The target is a LuxR family transcriptional regulator from Actinomycetes: MLSHSLVSLADELLADARAAHTGRSAKTLHGGRDHALRQTLLAFAAGKRTGKHESPGEATLQVLRGKVVLSTDDGVWEGTEGEYLVLPAQQHDLEAVEDAVVLLTTAVTTHSEA

The starting design is a 92-residue minibinder: GSVLDDPEAMKEIKKLKRFLNRHGVKLVLSPGYDKKGRKAIVVSLFAIEGKRLVFLVEWRAAYDVPVQDLIFEVFMAMPNNVGINFSDKDLQ

A model of the two together, with the target as the first chain:
Amino acid sequence: MLSHSLVSLADELLADARAAHTGRSAKTLHGGRDHALRQTLLAFAAGKRTGKHESPGEATLQVLRGKVVLSTDDGVWEGTEGEYLVLPAQQHDLEAVEDAVVLLTTAVTTHSEA
Amino acid sequence: GSVLDDPEAMKEIKKLKRFLNRHGVKLVLSPGYDKKGRKAIVVSLFAIEGKRLVFLVEWRAAYDVPVQDLIFEVFMAMPNNVGINFSDKDLQ
């Protein structure tokens, strides 16, 4: 069994994000090429963002700290600690309104479904 | 502009490619289009297994994505990043 304290990791990653030039830090807690599931903690200093991109597969986002805004061409979602979103398939941009930590879960397809 | 046309951005991509190669991953960036027909960068990762490449994941980044955002996306997508605390200084 592998376990983590998300509370302790969130503190560590926020400290790293505040020290980083881009205001961002990340740590993948679970994944690898033998796993379809990938889970990454992502920390942002207030006012920082991921930039517009598509997820590589089905994804969910859980807010662990602070407040974030997720934007797409079709709408905007705001989330605070304890809130959860199934990410849209289209391009999206995630911004920290205040210092924030999110858990990103992605189902990574290793085979084409075209 | 695009990372693909910016020599300074491509220097950073070269550093990223070296980092990924040390972890058995090959990065391929190609011009392409998203689902709405807008210009995009197709980002593909492969596992290096001897003389063969094994497809891992592919997605589309915005054509004008800043290089540091693209680097962060690639790090988050690579399979051999488990347990690594990543920030923009890890490629130095």

The site spans target strands carrying Arg24 to Thr28 and Arg38 to Phe44, plus loops around Thr22, Arg33 and Thr50 to Pro56. The binder meets it with helix 2, its strands and nearby loops. Structures and outcomes alike are computed, not measured: each binding change reflects how a model rates the predicted interface. Each variant is made from, and compared with, the best design so far, called the reference.

Should Asn85Asp be considered a gain-of-binding variant?

Result: No, the predicted effect is neutral. In a binder loop, Asn85 hydrogen-bonds to target Glu12 and Lys27, whereas aspartate forms a salt bridge with Lys27 alone. The new charge pair may simply offset the lost bonds. The starting design remains the reference.

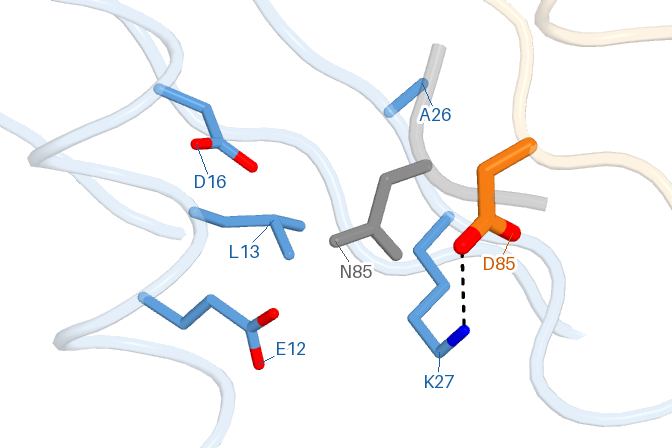
Asn85Asp, with the old side chain gray, the new one orange, and target residues, including Glu12 and Lys27, blue. Each close-up shows one of several predicted models, with close polar atoms joined by dashes; the description keeps to bonds found in a majority of the models.

May I ask whether Phe75Gln is bad news for binding?

Result: No, it is very good news, with far better predicted binding. On helix 2, Phe75 only grazes target Ala26, while glutamine packs against it. Binder Phe72 also trades target Leu42 for Phe44 and Thr50, so removing a bulky ring may let its neighbour settle better. This variant becomes the reference.

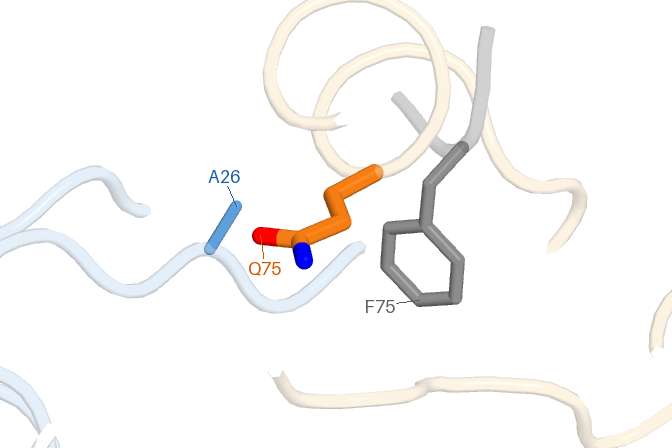
Phe75Gln beside target Ala26.

Suppose someone makes the swap Gln68Glu. Is that an upgrade for binding?

Result: No, the prediction is more of a wash. This helix 2 residue stops packing against target Thr22 but keeps its backbone hydrogen bond to target Arg24. That bond needs no particular side chain, which may explain the tolerance. The swap is not kept.

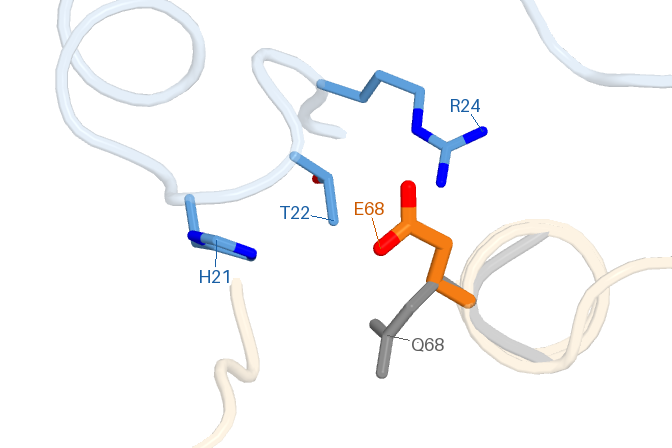
Gln68Glu with target His21, Thr22 and Arg24.

Would you expect Ala77Gly to destabilise the binder–target complex?

Result: Yes, the complex is predicted to be less stable. The backbone of Ala77, in helix 2, hydrogen-bonds to target Arg38. Glycine holds no lasting contact, and binder Asn80 loses its backbone bond to target Gly31. Glycine's flexibility probably loosens this stretch of helix.

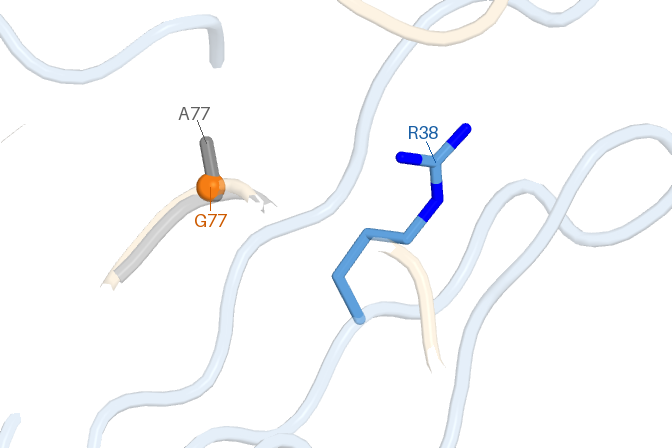
Ala77Gly beside target Arg38.

Does Asp34Leu leave the binder binding better or worse than the reference?

Result: Worse, as modelled. Asp34, on strand 1, lies near the like charge of target Glu54, and leucine replaces that repulsion with packing against target Glu54 and Gln91. These changes look favourable and do not explain the result. The cost may lie elsewhere, as binder Ala62 and Asn80 lose their packing against target Lys52 and His30, respectively.

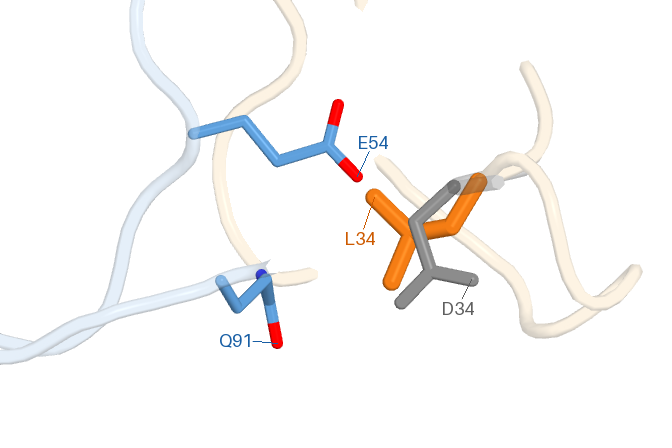
Asp34Leu with target Glu54 and Gln91.

Is it true, as my colleague thinks, that the Lys36Asn variant binds more poorly than the reference?

Result: No, predicted binding is comparable. In a binder loop, Lys36 makes a salt bridge with target Asp74 and a hydrogen bond to target Gln90, and asparagine keeps neither. Competition from water may make these polar contacts worth little. The reference is unchanged.

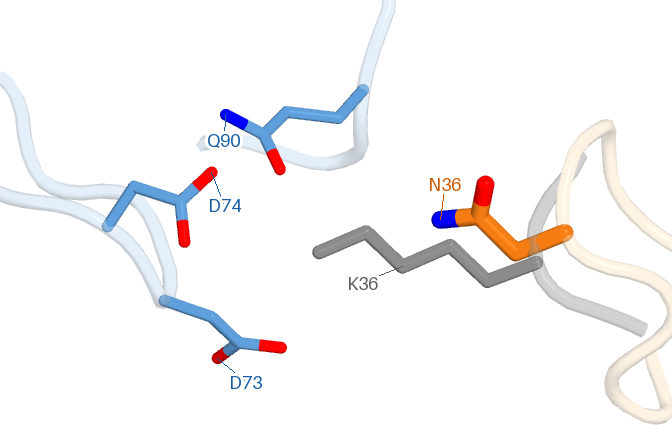
Lys36Asn with target Asp73, Asp74 and Gln90.

Should Phe72Leu count as a gain-of-binding variant?

Result: No, it loses a great deal of predicted binding. From helix 2, Phe72 lies against target Arg24, Ser25, Ala26, Phe44 and Thr50. With leucine, the model cannot place the binder reliably. Hydrophobicity alone seems insufficient, and this patch probably needs the breadth of a flat ring.

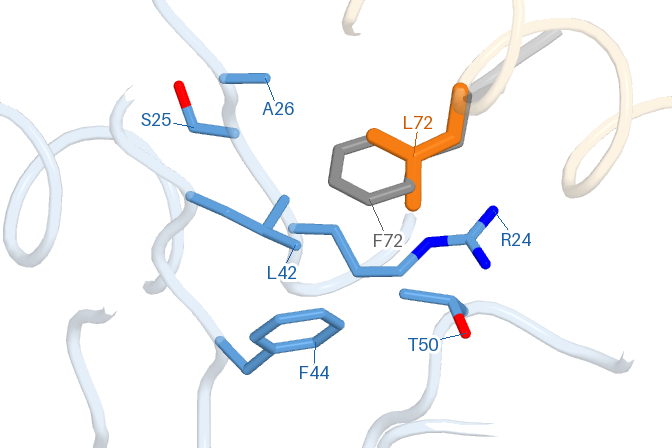
Phe72Leu among target Arg24, Ser25, Ala26, Leu42, Phe44 and Thr50.

May I ask whether Lys35Arg together with Pro79Ala is bad news for binding?

Result: No, it is good news for predicted binding. In a binder loop, Arg35 keeps lysine's backbone hydrogen bond to target Glu54 and adds packing against Glu54 and Ala89. In helix 2, Pro79 only skims the target, whereas the Ala79 backbone bonds to target Thr28.

The binder shifts, giving up some packing on target Arg33 and Pro56, while its Asn80 gains hydrogen bonds to target Gly32, Thr40 and Thr106. Removing proline may free the helix to fit, but neither swap is tested alone. Both enter the reference.

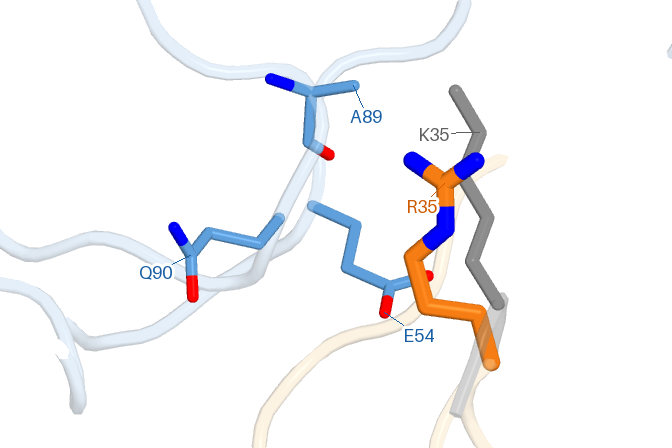
Lys35Arg with target Glu54, Ala89 and Gln90.

Suppose someone swaps in Glu58Leu and Phe72Ser. Is that an upgrade?

Result: No, it is a large predicted downgrade. On strand 3, Glu58 brushes target Pro56, and leucine finds no stable contact. Binder Ser72 touches target Thr22 and hydrogen-bonds to Arg24, but loses the ring's contacts with Ser25, Phe44 and Thr50, and the binder shifts. Losing the ring is a plausible cause, though the two effects cannot be separated.

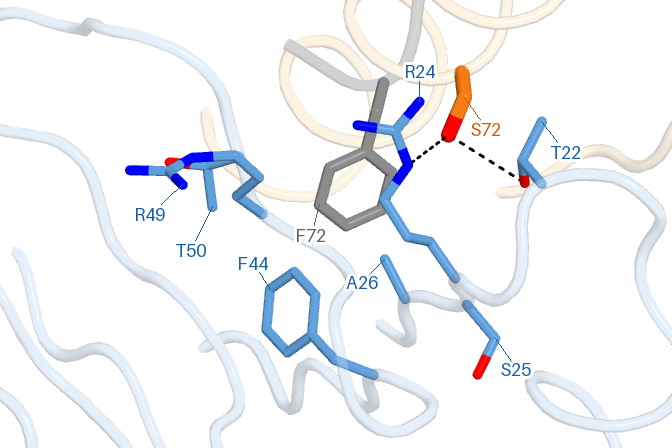
Phe72Ser with target Thr22, Arg24, Ser25, Phe44 and Thr50.

Would you expect Asp69Gln to destabilise the complex?

Result: Yes, the modelled complex is destabilised. Asp69, on helix 2, forms a salt bridge with target Arg24. Glutamine offers hydrogen bonds instead, to Arg24 and the target backbone at Arg49 and Thr50, while binder Arg35 loses its bond to target Glu54. Neutral bonds apparently do not replace the charge pair.

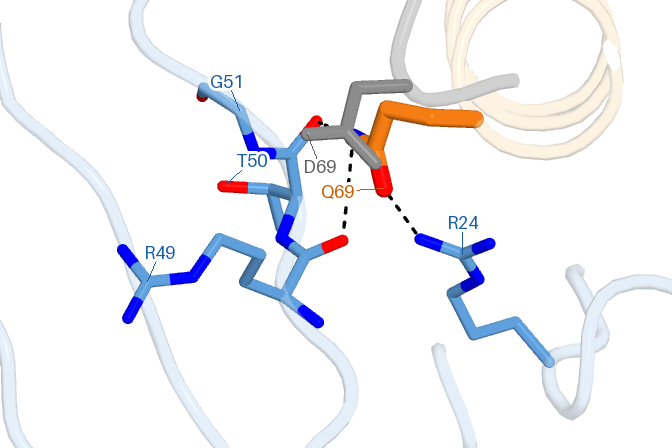
Asp69Gln with target Arg24, Arg49, Thr50 and Gly51.

Do Phe55Asp and Phe72Tyr together leave binding better or worse than the reference?

Result: Far worse, by prediction. On strand 3, Phe55 has only a glancing contact with target Glu113, and aspartate has none that persists. Binder Tyr72 keeps the ring's packing and adds a hydrogen bond to the backbone of target Ser25. These contacts neither explain the loss nor show which swap causes it.

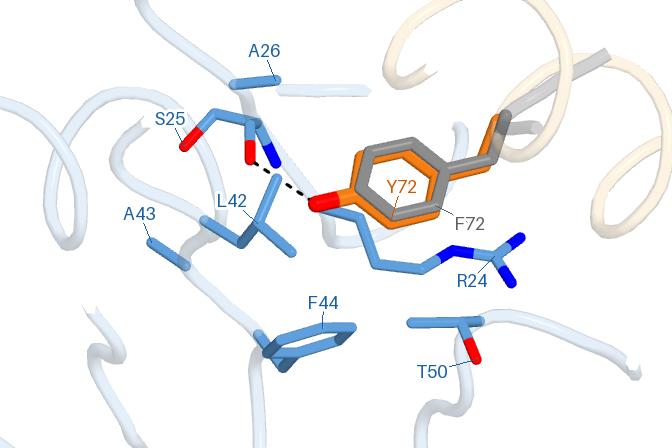
Phe72Tyr, one of the paired swaps, with target Arg24, Ser25, Phe44 and Thr50.

Is it true, as my colleague thinks, that Phe72Tyr alone binds more poorly than the reference?

Result: Yes, the prediction agrees with your colleague. Tyrosine again keeps the packing and bonds to target Ser25, so burying its hydroxyl may cost more than the bond repays. The loss is smaller than with the pair, suggesting that Phe55Asp does additional harm there.

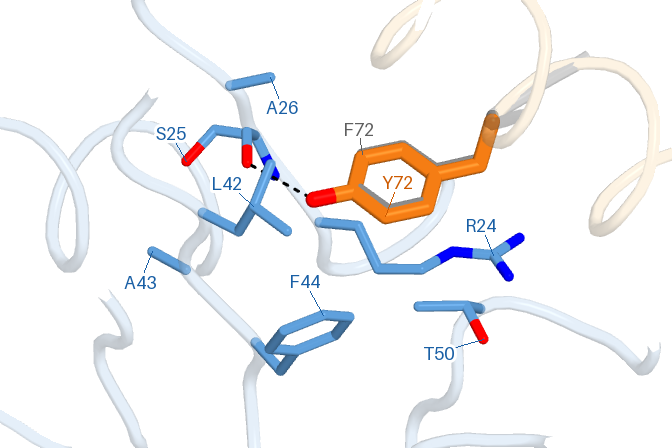
Phe72Tyr with target Arg24, Ser25, Phe44 and Thr50.

Should Glu49Val with Arg60Glu be considered a gain-of-binding variant?

Result: No, predicted binding falls sharply. On strand 2, valine removes the salt bridge from Glu49 to target Arg33. On strand 3, Arg60 pairs backbone to backbone with target Glu54, whereas Glu60 loses that bond and brings two negative charges together. Either swap could contribute.

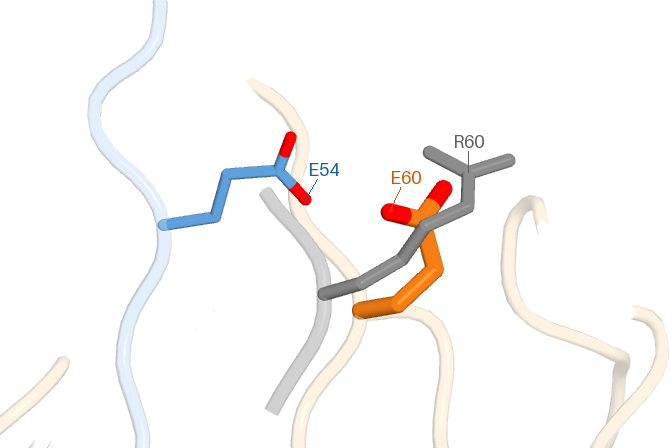
Arg60Glu beside target Glu54.

If you don't mind my asking, is Ala79Arg bad news for binding?

Result: Yes, it is very bad news for predicted binding. Binder Ala79 sits close enough for its backbone to bond to target Thr28, and with arginine no trustworthy bound arrangement emerges. There is probably too little room for a long, charged side chain.

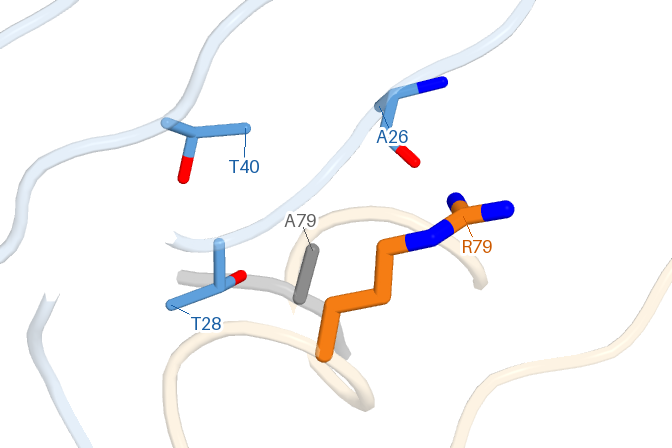
Ala79Arg with target Ala26, Thr28 and Thr40.

Suppose someone swaps in Asn85Thr. Is that an upgrade?

Result: No, it is a steep downgrade in computed binding. Like asparagine, threonine at this loop position packs against target Lys27 and bonds to the Thr28 backbone, but it misses a further hydrogen bond to Thr28. Since aspartate is tolerated in the starting design, the shape and reach it shares with asparagine may be what matters.

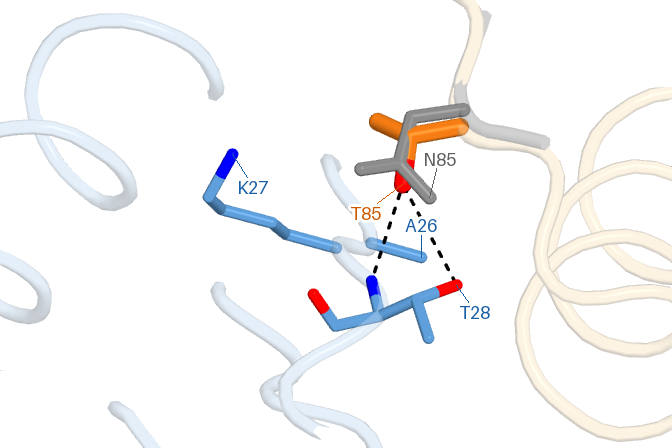
Asn85Thr with target Ala26, Lys27 and Thr28.

Would you expect Phe72Trp with Val82Lys to destabilise the complex?

Result: Yes, the predicted destabilisation is large. Binder Trp72 keeps phenylalanine's partners and adds target Ala26 and Leu42. Further along helix 2, position 82 hardly reaches the target as either residue. Binder Arg35 loses its hold on target Glu54 and Ala89, so the larger ring may disturb the fit, although the lysine could share the blame.

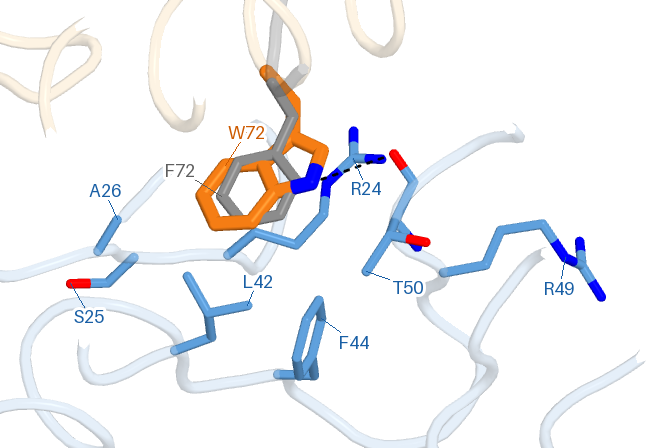
Phe72Trp among target Arg24, Ser25, Ala26, Leu42, Phe44 and Thr50.

Does Glu49Arg leave binding better or worse than the reference?

Result: Worse, as predicted by the model. On binder strand 2, the salt bridge from Glu49 to target Arg33 gives way to two neighbouring positive charges. Repulsion probably outweighs the packing that binder Val57 gains against target Pro56.

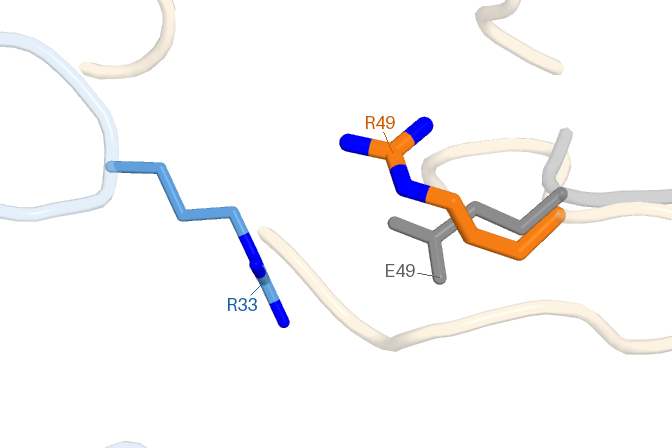
Glu49Arg beside target Arg33.

Is it true, as my colleague thinks, that the Glu73Gln variant binds more poorly than the reference?

Result: No, it is predicted to bind far more strongly. On helix 2, Glu73 packs against target His53. Glutamine keeps that contact and adds hydrogen bonds to the target backbone at Thr50 and Gly51. Its amide can donate to backbone carbonyls, as a carboxylate cannot, which likely explains the gain. This variant becomes the reference.

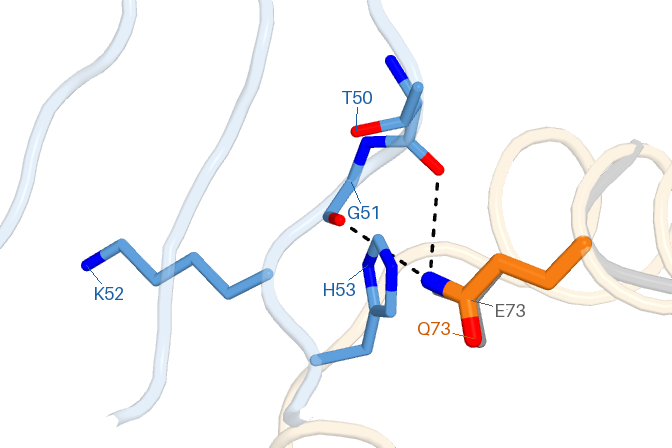
Glu73Gln with target Thr50, Gly51, Lys52 and His53.

The best design overall carries Lys35Arg, Glu73Gln, Phe75Gln and Pro79Ala. Its interface is modelled with confidence, and its predicted binding is far better than that of the start.

Its sequence is: GSVLDDPEAMKEIKKLKRFLNRHGVKLVLSPGYDRKGRKAIVVSLFAIEGKRLVFLVEWRAAYDVPVQDLIFQVQMAMANNVGINFSDKDLQ

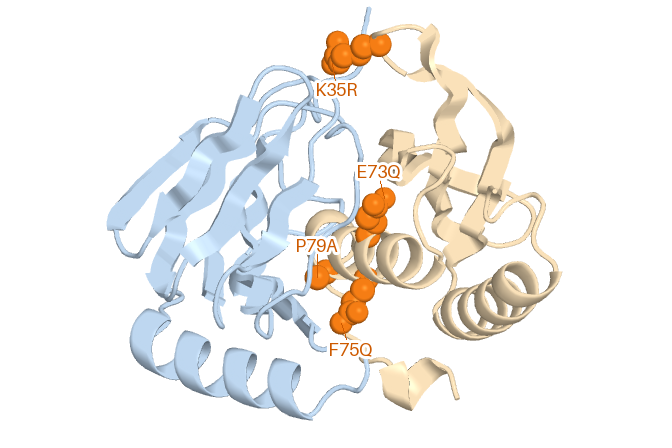
The final complex, with the target pale blue, the binder pale orange, and side chains that differ from the start as orange spheres.

Against this target, the predictions favour an interface built on binder helix 2. It carries phenylalanine at 72 against target Arg24, Ser25, Phe44 and Thr50, aspartate at 69 paired with target Arg24, and glutamine at 73 bonding to the target's loop backbone. Glutamine is preferred to phenylalanine at 75, and alanine suits 77 and 79, the latter introduced alongside Arg35. Beyond the helix, they favour binder Asn85 beside target Thr28, Glu49 opposite target Arg33, and strand 3 pairing with the target backbone at Lys52 and Glu54.

They disfavour leucine or tyrosine at binder position 72, and variants with serine or tryptophan there also fare poorly, though only tested with a second swap. They likewise argue against leucine at 34, glutamine at 69, glycine at 77, arginine at 79, threonine at 85, and a positive charge facing target Arg33. Extra contacts alone do not ensure better predicted binding.